Engineer: The target is a bacterial HEPN domain-containing protein, with this sequence: MKEFAATEWQRALRTLASGSQLVDTDPDSAASRAYYAAFHALTALFALRGQTFSKHSALRGALHRELIKTGQWSADIGRSYDFLIDMRETGDYGGLISVSQNDAGMALAKAESIIEAVKQYCPEFA

The starting nanobody, numbered sequentially rather than by an antibody scheme, is: QVQLQESGGGLVQAGGSLRLSCAASGSSISTLTAGWYRQAPGKQREFVAISYLEAKIYAGSVKGRFTISRDNAKNTVYLQMNSLEPEDTAVYYCNVGDRYVQYWGQGTQVTVSA

In silico complex, binder last:
């Protein structure tokens, strides 16, 4: 669990850095990477708590139930993760609708805010 | 409705510094995403820096030289630009928004001479 959590944490950091380079040239990919950066960071947090999930929706549920609704994290963080889910769906499966440069930038800033919240919550990742 | 007014642009020699300000009126922007974009003549608009709560994201070309910050009491976003290069010459636009609505300033010209 601790090794798995550390691996997921490093993947979150690399994925955010990668996505940040794509805002101007490939906003769809930037938004998708912003989602996965946040996903990996939350996966790392819950792994340290002894929890793993087989579905993305279960992770989302745990975030809202255990951290948002309890008041441990601001509701802004929950809305930020839901924004990232929306942008990932647009970026990965977008068809005729693409992610704008501005939406990609917003996605990356929101992903960074979630990563920062995990870092503050888990001293292991400081 | 939010209205944005940029200021602080001008002519500066390479190596110099400028501080851009983006004053917002109408509503508080403290919980909105705020950022700076720039557009040079004949080029596409490019991302410069974005802030959300305490998080900050920078374009690779400006990282280490530019700093985005906020003063929520003044409802204002700043861009401190240091070690300016001729390639930084552009119109700089302030942008503020959320999932449903985006606001843009009119832009402020930054010109960096060799």

Analyst: All structures and effects here are computed by comparing predicted interfaces, and none is measured.

Engineer: The first step makes two mutations in the nanobody, Tyr52→Trp in CDR2 and Gln102→Asn in CDR3. What happens?

Analyst: The pair is predicted to improve binding, and it becomes the parent sequence. Trp52 keeps tyrosine's hydrogen bond to target Ser80 and its packing against Ala109 and Lys110, while trading Ser113 for Asp76, which binder Leu53 now touches too. The binder's shorter Asn102 still hydrogen-bonds to the target's Asn102, although binder Tyr37 and Asn95 stop doing so. The broader ring may cover this helical surface better, but either mutation could be responsible.

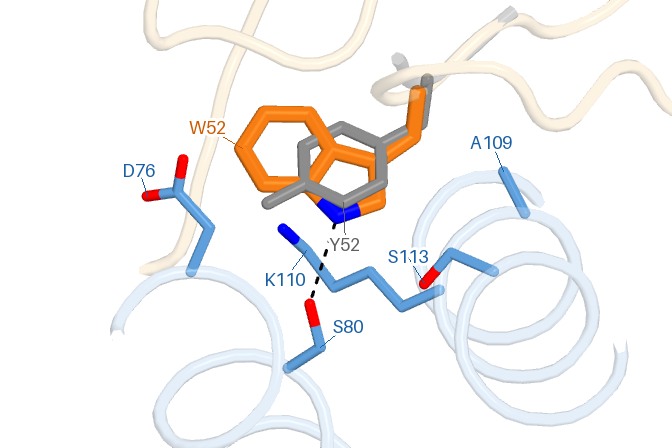
Tyr52→Trp near target Asp76, Ser80, Ala109, Lys110 and Ser113, with the old side chain gray, the new one orange and target residues blue. In every panel, a dashed line is a polar contact in that particular model; the text counts only contacts that most of the models share.

Engineer: What about Asn95→Ser and Asn102→Phe, both in CDR3?

Analyst: Predicted binding is greatly impaired. Ser95 no longer holds contact with the target's Asn102. Phe102 packs against that residue and Met106, but cannot make the hydrogen bond it replaces. Binder Tyr37 regains its own bond there, evidently without making up the loss. The target's amide may prefer polar partners that can reach it.

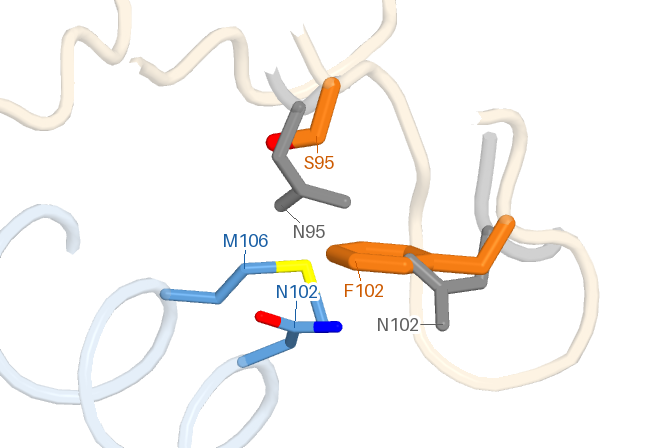
Asn102→Phe and Asn95→Ser beside target Asn102 and Met106.

Engineer: How do Ser51→Ile and Leu53→His fare in CDR2?

Analyst: They are predicted to impair binding severely. Position 51 has no stable contact with either side chain. His53 turns leucine's packing on target Asp76 into a hydrogen bond, but binder Trp52 loses its bond to Ser80, and binder Asn102 loses its bond too, while Asn95 regains one. The loop may be shifting, so a new hydrogen bond need not be a net gain.

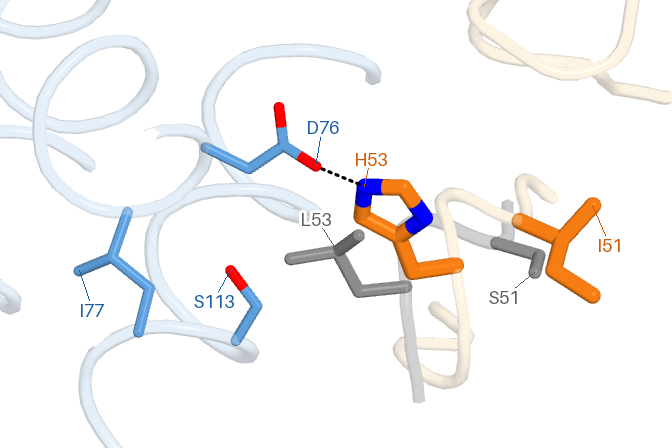
Leu53→His and Ser51→Ile with target Asp76, Ile77 and Ser113.

Engineer: Suppose we combine Thr33→Ser in CDR1 with Ile50→Leu in CDR2.

Analyst: That is predicted to impair binding sharply, and the nanobody can no longer be placed reliably on the target. In the parent sequence, Thr33 rests on target Met106, and Ile50 on Gly105 and Ala109. Those two small residues let a partner come close to the helix, where leucine's different branching might fit poorly. This step alone cannot separate the mutations.

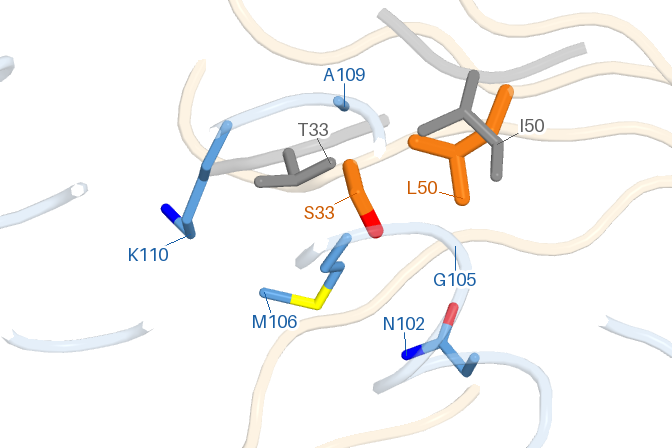
Ile50→Leu and Thr33→Ser with target Asn102, Gly105, Met106, Ala109 and Lys110.

Engineer: And Thr31→Ser with Ala34→Val, both in CDR1?

Analyst: Predicted binding is essentially unchanged, so the parent sequence stays. Neither position touches the target consistently before or after, which probably explains why these modest changes pass.

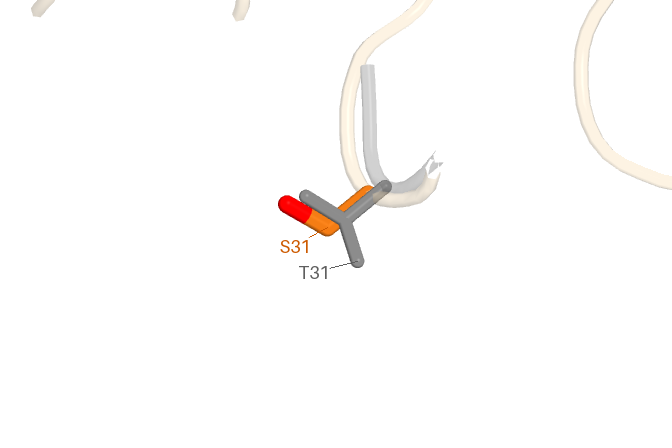
Thr31→Ser, with no target residue near enough to be drawn.

Engineer: What does Thr33→Ser do alongside Trp52→His?

Analyst: This combination is predicted to improve binding, and both mutations enter the parent sequence. Ser33 still packs on target Met106. His52 keeps tryptophan's packing against Asp76, Ala109 and Lys110, but hydrogen-bonds to Asp76 instead of Ser80. A compact ring that can donate to a carboxylate plausibly suits that spot. Binder Ile50 also reaches Met106, and Ile57 picks up Leu108. The gain belongs to the pair, though serine's acceptability here casts suspicion on Leu50 in the earlier step.

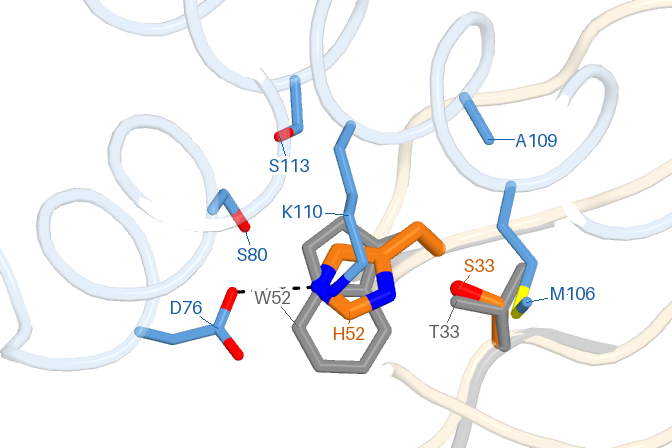
Trp52→His and Thr33→Ser among target Asp76, Ser80, Met106, Ala109, Lys110 and Ser113.

Engineer: Take Ser33→Tyr with Ala55→His in CDR2.

Analyst: Binding is predicted to be heavily impaired, with no dependable arrangement of the complex. Ser33 lies against target Met106, and Ala55 against Glu112 and Ser113. Both small side chains already reach the target, so rings may simply lack room.

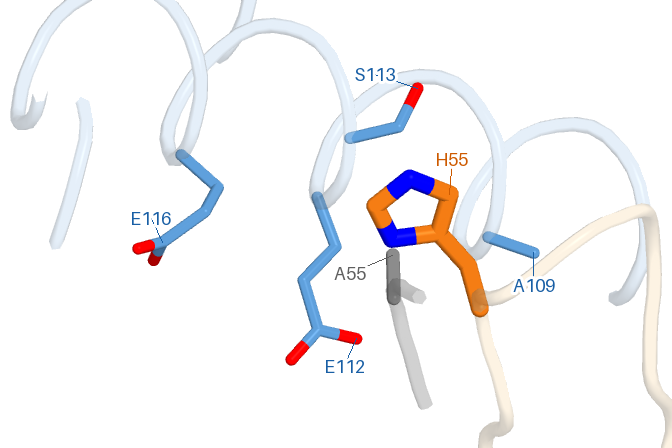
Ala55→His facing target Ala109, Glu112, Ser113 and Glu116.

Engineer: What follows from Ser33→Gly and Ile50→Tyr?

Analyst: A large impairment of binding is predicted, and the docking becomes uncertain. Glycine removes the side chain that meets target Met106. Tyrosine puts a long ring where Ile50 fits against Gly105, Met106 and Ala109. Crowding at position 50 is plausible, but the lost serine could matter too.

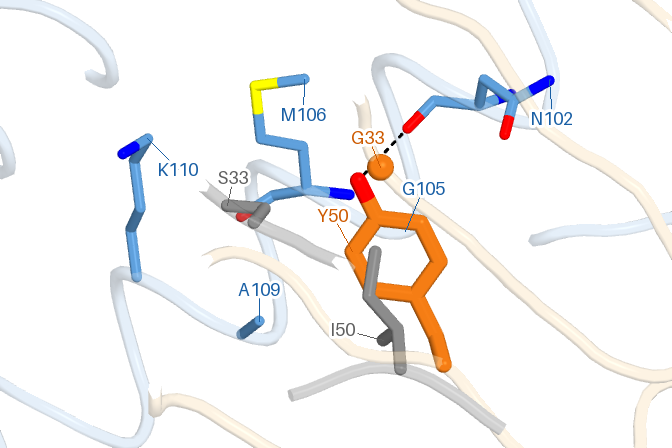
Ile50→Tyr and Ser33→Gly with target Asn102, Gly105, Met106, Ala109 and Lys110.

Engineer: How about Ile57→Glu in CDR2 and Gly97→Pro in CDR3?

Analyst: Together they are predicted to impair binding greatly, leaving no trustworthy pose. Ile57 packs on target Leu108 and Glu112, so glutamate would bring a charge beside both a hydrophobic side chain and a like charge. Gly97 only grazes Met106, but proline could restrict the loop's backbone.

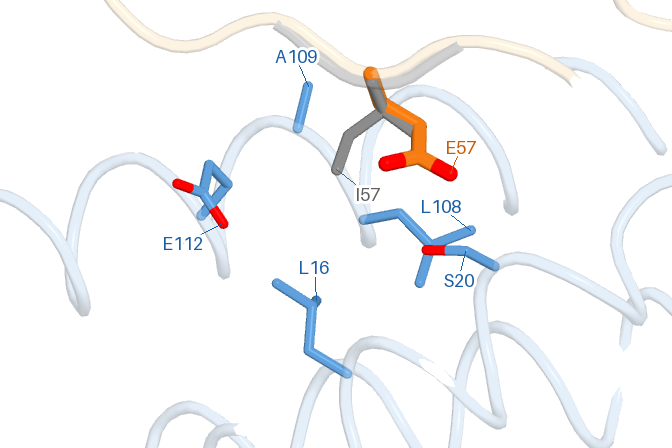
Ile57→Glu, overlaid on the parent's pose, with target Leu16, Ser20, Leu108, Ala109 and Glu112.

Engineer: And Ile57→Tyr with Asn102→Gln?

Analyst: The prediction is severely impaired binding, without a clear placement for the nanobody. Glutamine at binder position 102 hydrogen-bonds to the target's Asn102 in the starting design, which does dock. That makes Tyr57 the likelier problem, perhaps because it is too bulky for isoleucine's place against target Leu108 and Glu112.

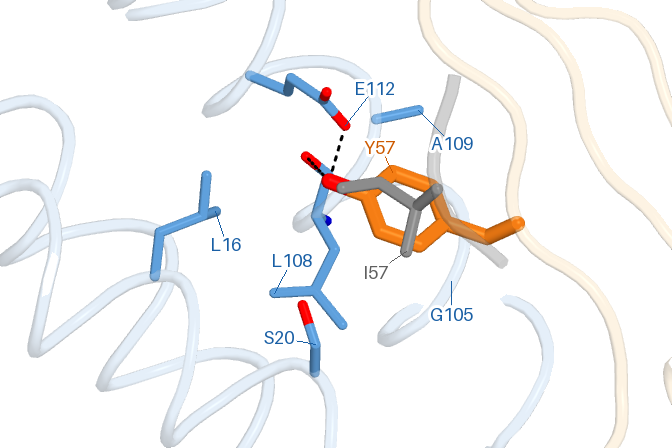
Ile57→Tyr near target Leu16, Ser20, Gly105, Leu108, Ala109 and Glu112.

Engineer: What if CDR2 carries Ala55→Leu and Ile57→Asn?

Analyst: These are predicted to impair binding substantially, and no reliable complex emerges. Leucine adds bulk where alanine meets target Glu112 and Ser113, while asparagine offers a polar amide to Leu108 in place of hydrocarbon. Either could unsettle this part of the interface.

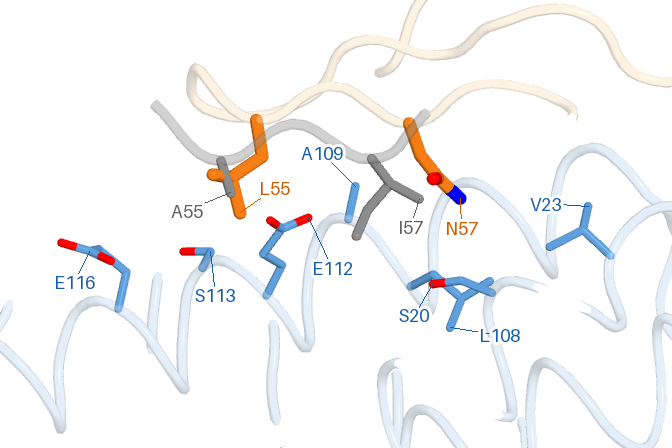
Ala55→Leu and Ile57→Asn with target Ser20, Val23, Leu108, Ala109, Glu112, Ser113 and Glu116.

Engineer: Consider Ile50→Leu together with His52→Asp.

Analyst: Predicted binding is badly impaired, and the pose is unresolved. Aspartate replaces the ring that hydrogen-bonds to target Asp76 with a negative charge that could repel it. Leucine alters the shape presented to Gly105, Met106 and Ala109. Both variants containing Leu50 lose their pose, which suggests that isoleucine's shape matters, although leucine never appears alone.

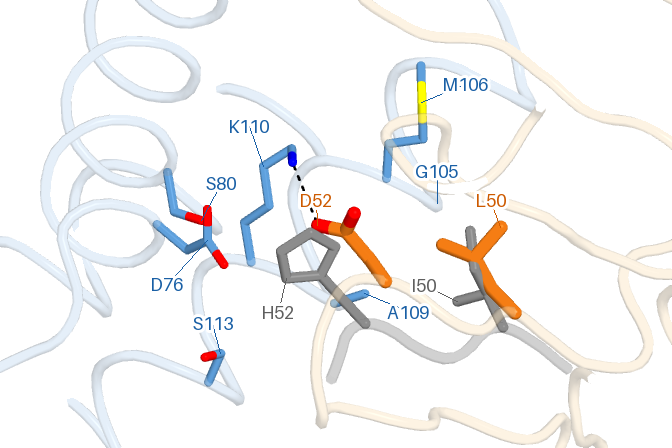
His52→Asp and Ile50→Leu with target Asp76, Ser80, Gly105, Met106, Ala109, Lys110 and Ser113.

Engineer: What comes of Ile57→Val and Asn95→Leu?

Analyst: They are predicted to impair binding strongly, though the nanobody still docks. The shorter Val57 keeps target Leu108 and touches Ala109, but loses Glu112. Leu95 packs on the target's Asn102 without being able to hydrogen-bond to it. Binder Tyr37 also leaves that residue and bonds to the backbone of Gln101. Reduced reach and a lost polar partner may both contribute.

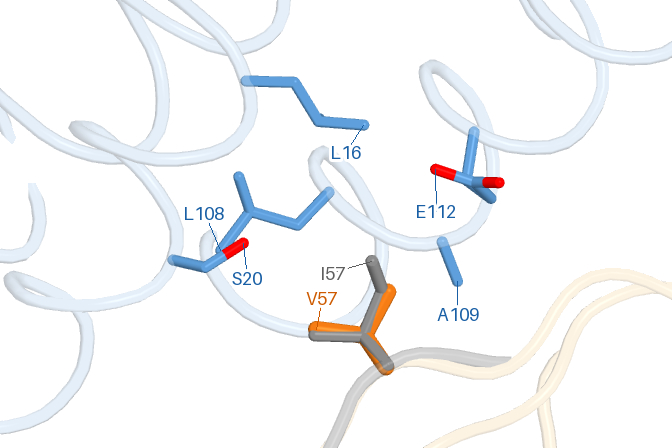
Ile57→Val near target Leu16, Ser20, Leu108, Ala109 and Glu112.

Engineer: How does Ser51→Asp with Asn102→Tyr turn out?

Analyst: A major impairment of binding is predicted, with no convincing pose. Ser51 only brushes target Ala109, so its contacts explain little, though a charge there might disturb CDR2. Tyrosine replaces the small amide that bonds to the target's Asn102 and, like phenylalanine earlier, may be a poor match for that partner.

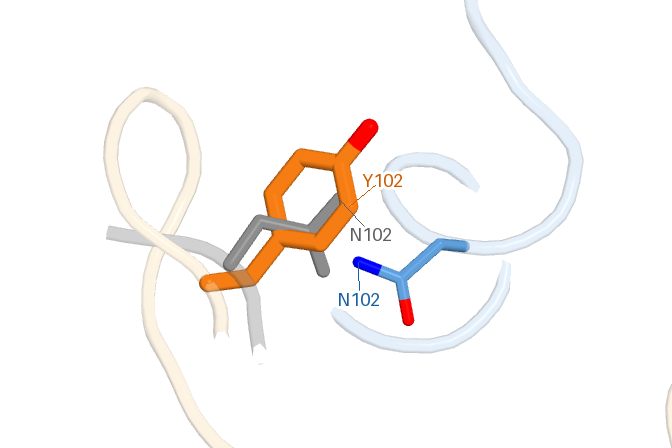
Binder Asn102→Tyr beside the target's Asn102.

Engineer: And Arg99→Lys with Asn102→Gly in CDR3?

Analyst: This pair is predicted to impair binding greatly. Lys99 preserves arginine's salt bridge to target Asp86 and its packing on Phe83, and also packs on Asp86. Gly102, however, loses contact with the target's Asn102, and binder Asn95 stops packing there. The visible losses point toward glycine, but they do not prove lysine harmless.

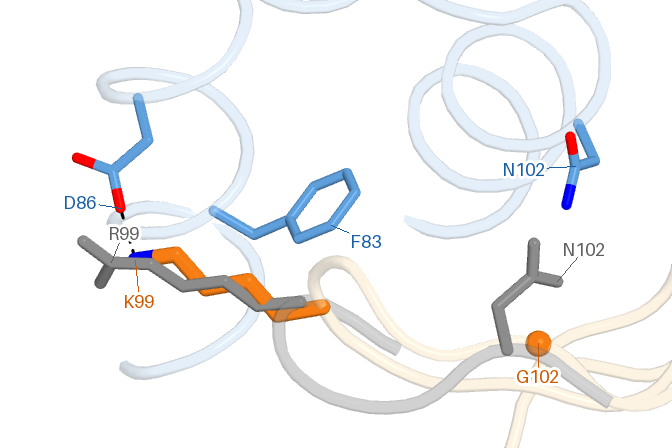
Arg99→Lys and Asn102→Gly with target Phe83, Asp86 and Asn102.

Engineer: What about His52→Asp paired with Asn95→Gln?

Analyst: Binding is predicted to be strongly impaired. Asp52 forms a salt bridge with target Lys110, but gives up histidine's hydrogen bond to Asp76 and its packing on Asp76 and Ala109. The longer Gln95 touches the target's Asn102 without hydrogen-bonding to it. Binder Ile50 also loses Ala109, and Ile57 shifts from Glu112 to Ala109. The salt bridge apparently cannot offset all this.

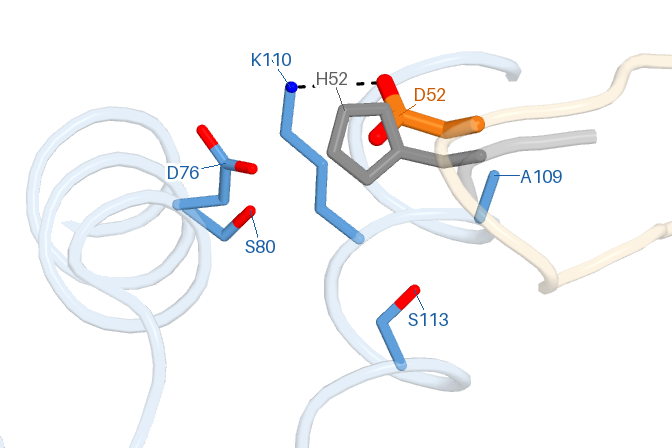
His52→Asp among target Asp76, Ser80, Ala109, Lys110 and Ser113.

Engineer: What is the effect of Ile57→Gly and Gly97→Phe?

Analyst: They are predicted to impair binding severely, and the nanobody has no settled position. Glycine removes the side chain covering target Leu108 and Glu112, while phenylalanine adds a large ring where the binder only skims Met106. A gap at one site or crowding at the other could explain it.

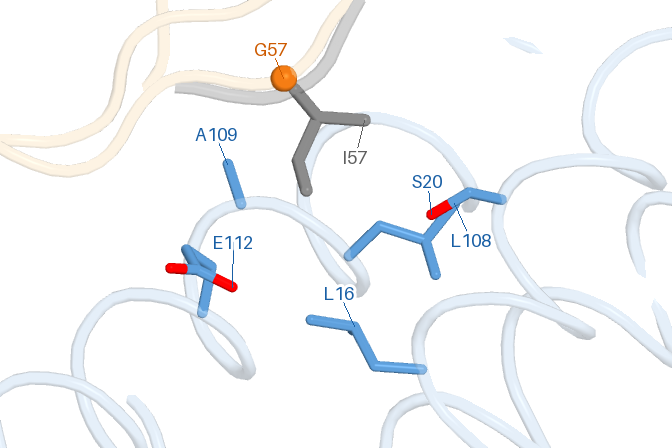
Ile57→Gly, overlaid on the parent's pose, with target Leu16, Ser20, Leu108, Ala109 and Glu112.

Engineer: Which design is best overall?

Analyst: It is the parent sequence from the sixth step, which differs from the start by Thr33→Ser, Tyr52→His and Gln102→Asn. It has a confidently modelled interface and is predicted to improve binding greatly over the start. Its sequence is: QVQLQESGGGLVQAGGSLRLSCAASGSSISTLSAGWYRQAPGKQREFVAISHLEAKIYAGSVKGRFTISRDNAKNTVYLQMNSLEPEDTAVYYCNVGDRYVNYWGQGTQVTVSA

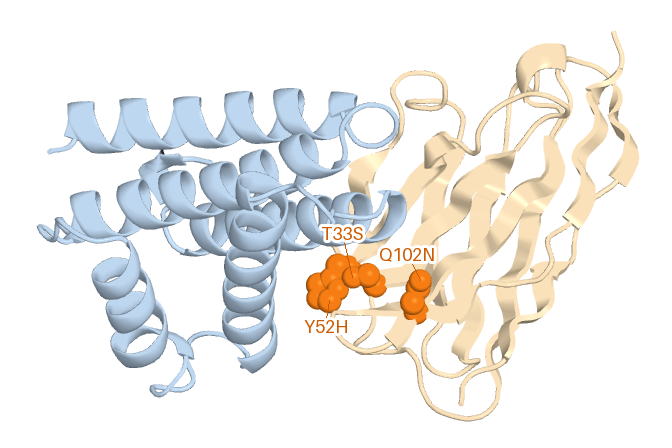
The whole final complex, with the target pale blue, the binder pale orange and side chains that differ from the start as orange spheres.

Engineer: So what does this target want from a binder?

Analyst: The predictions favor a close fit along the target helix running from Gln101 to Ser113. On the binder, that means small side chains at 33 and 55, and isoleucine at 50 and 57 to cover target Gly105, Met106, Leu108 and Ala109. They favor histidine at binder position 52, hydrogen-bonding to target Asp76, and asparagines at 95 and 102, both bonding to the target's Asn102.

Binder Arg99 supplies a positive charge for target Asp86 and packs on Phe83. The framework contributes as well, though no step mutates it: Tyr37, Arg45 and Trp104 meet target Gln101 or Asn102, and Phe47 meets Val23 and Asp24.

The predictions argue against added bulk at binder positions 33, 50, 55 and 97, acids at 52 and 57, and losing the hydrogen bonds to the target's Asn102. Even conservative swaps of the isoleucines deserve caution. Because every step pairs two mutations, these preferences for individual positions remain inferences.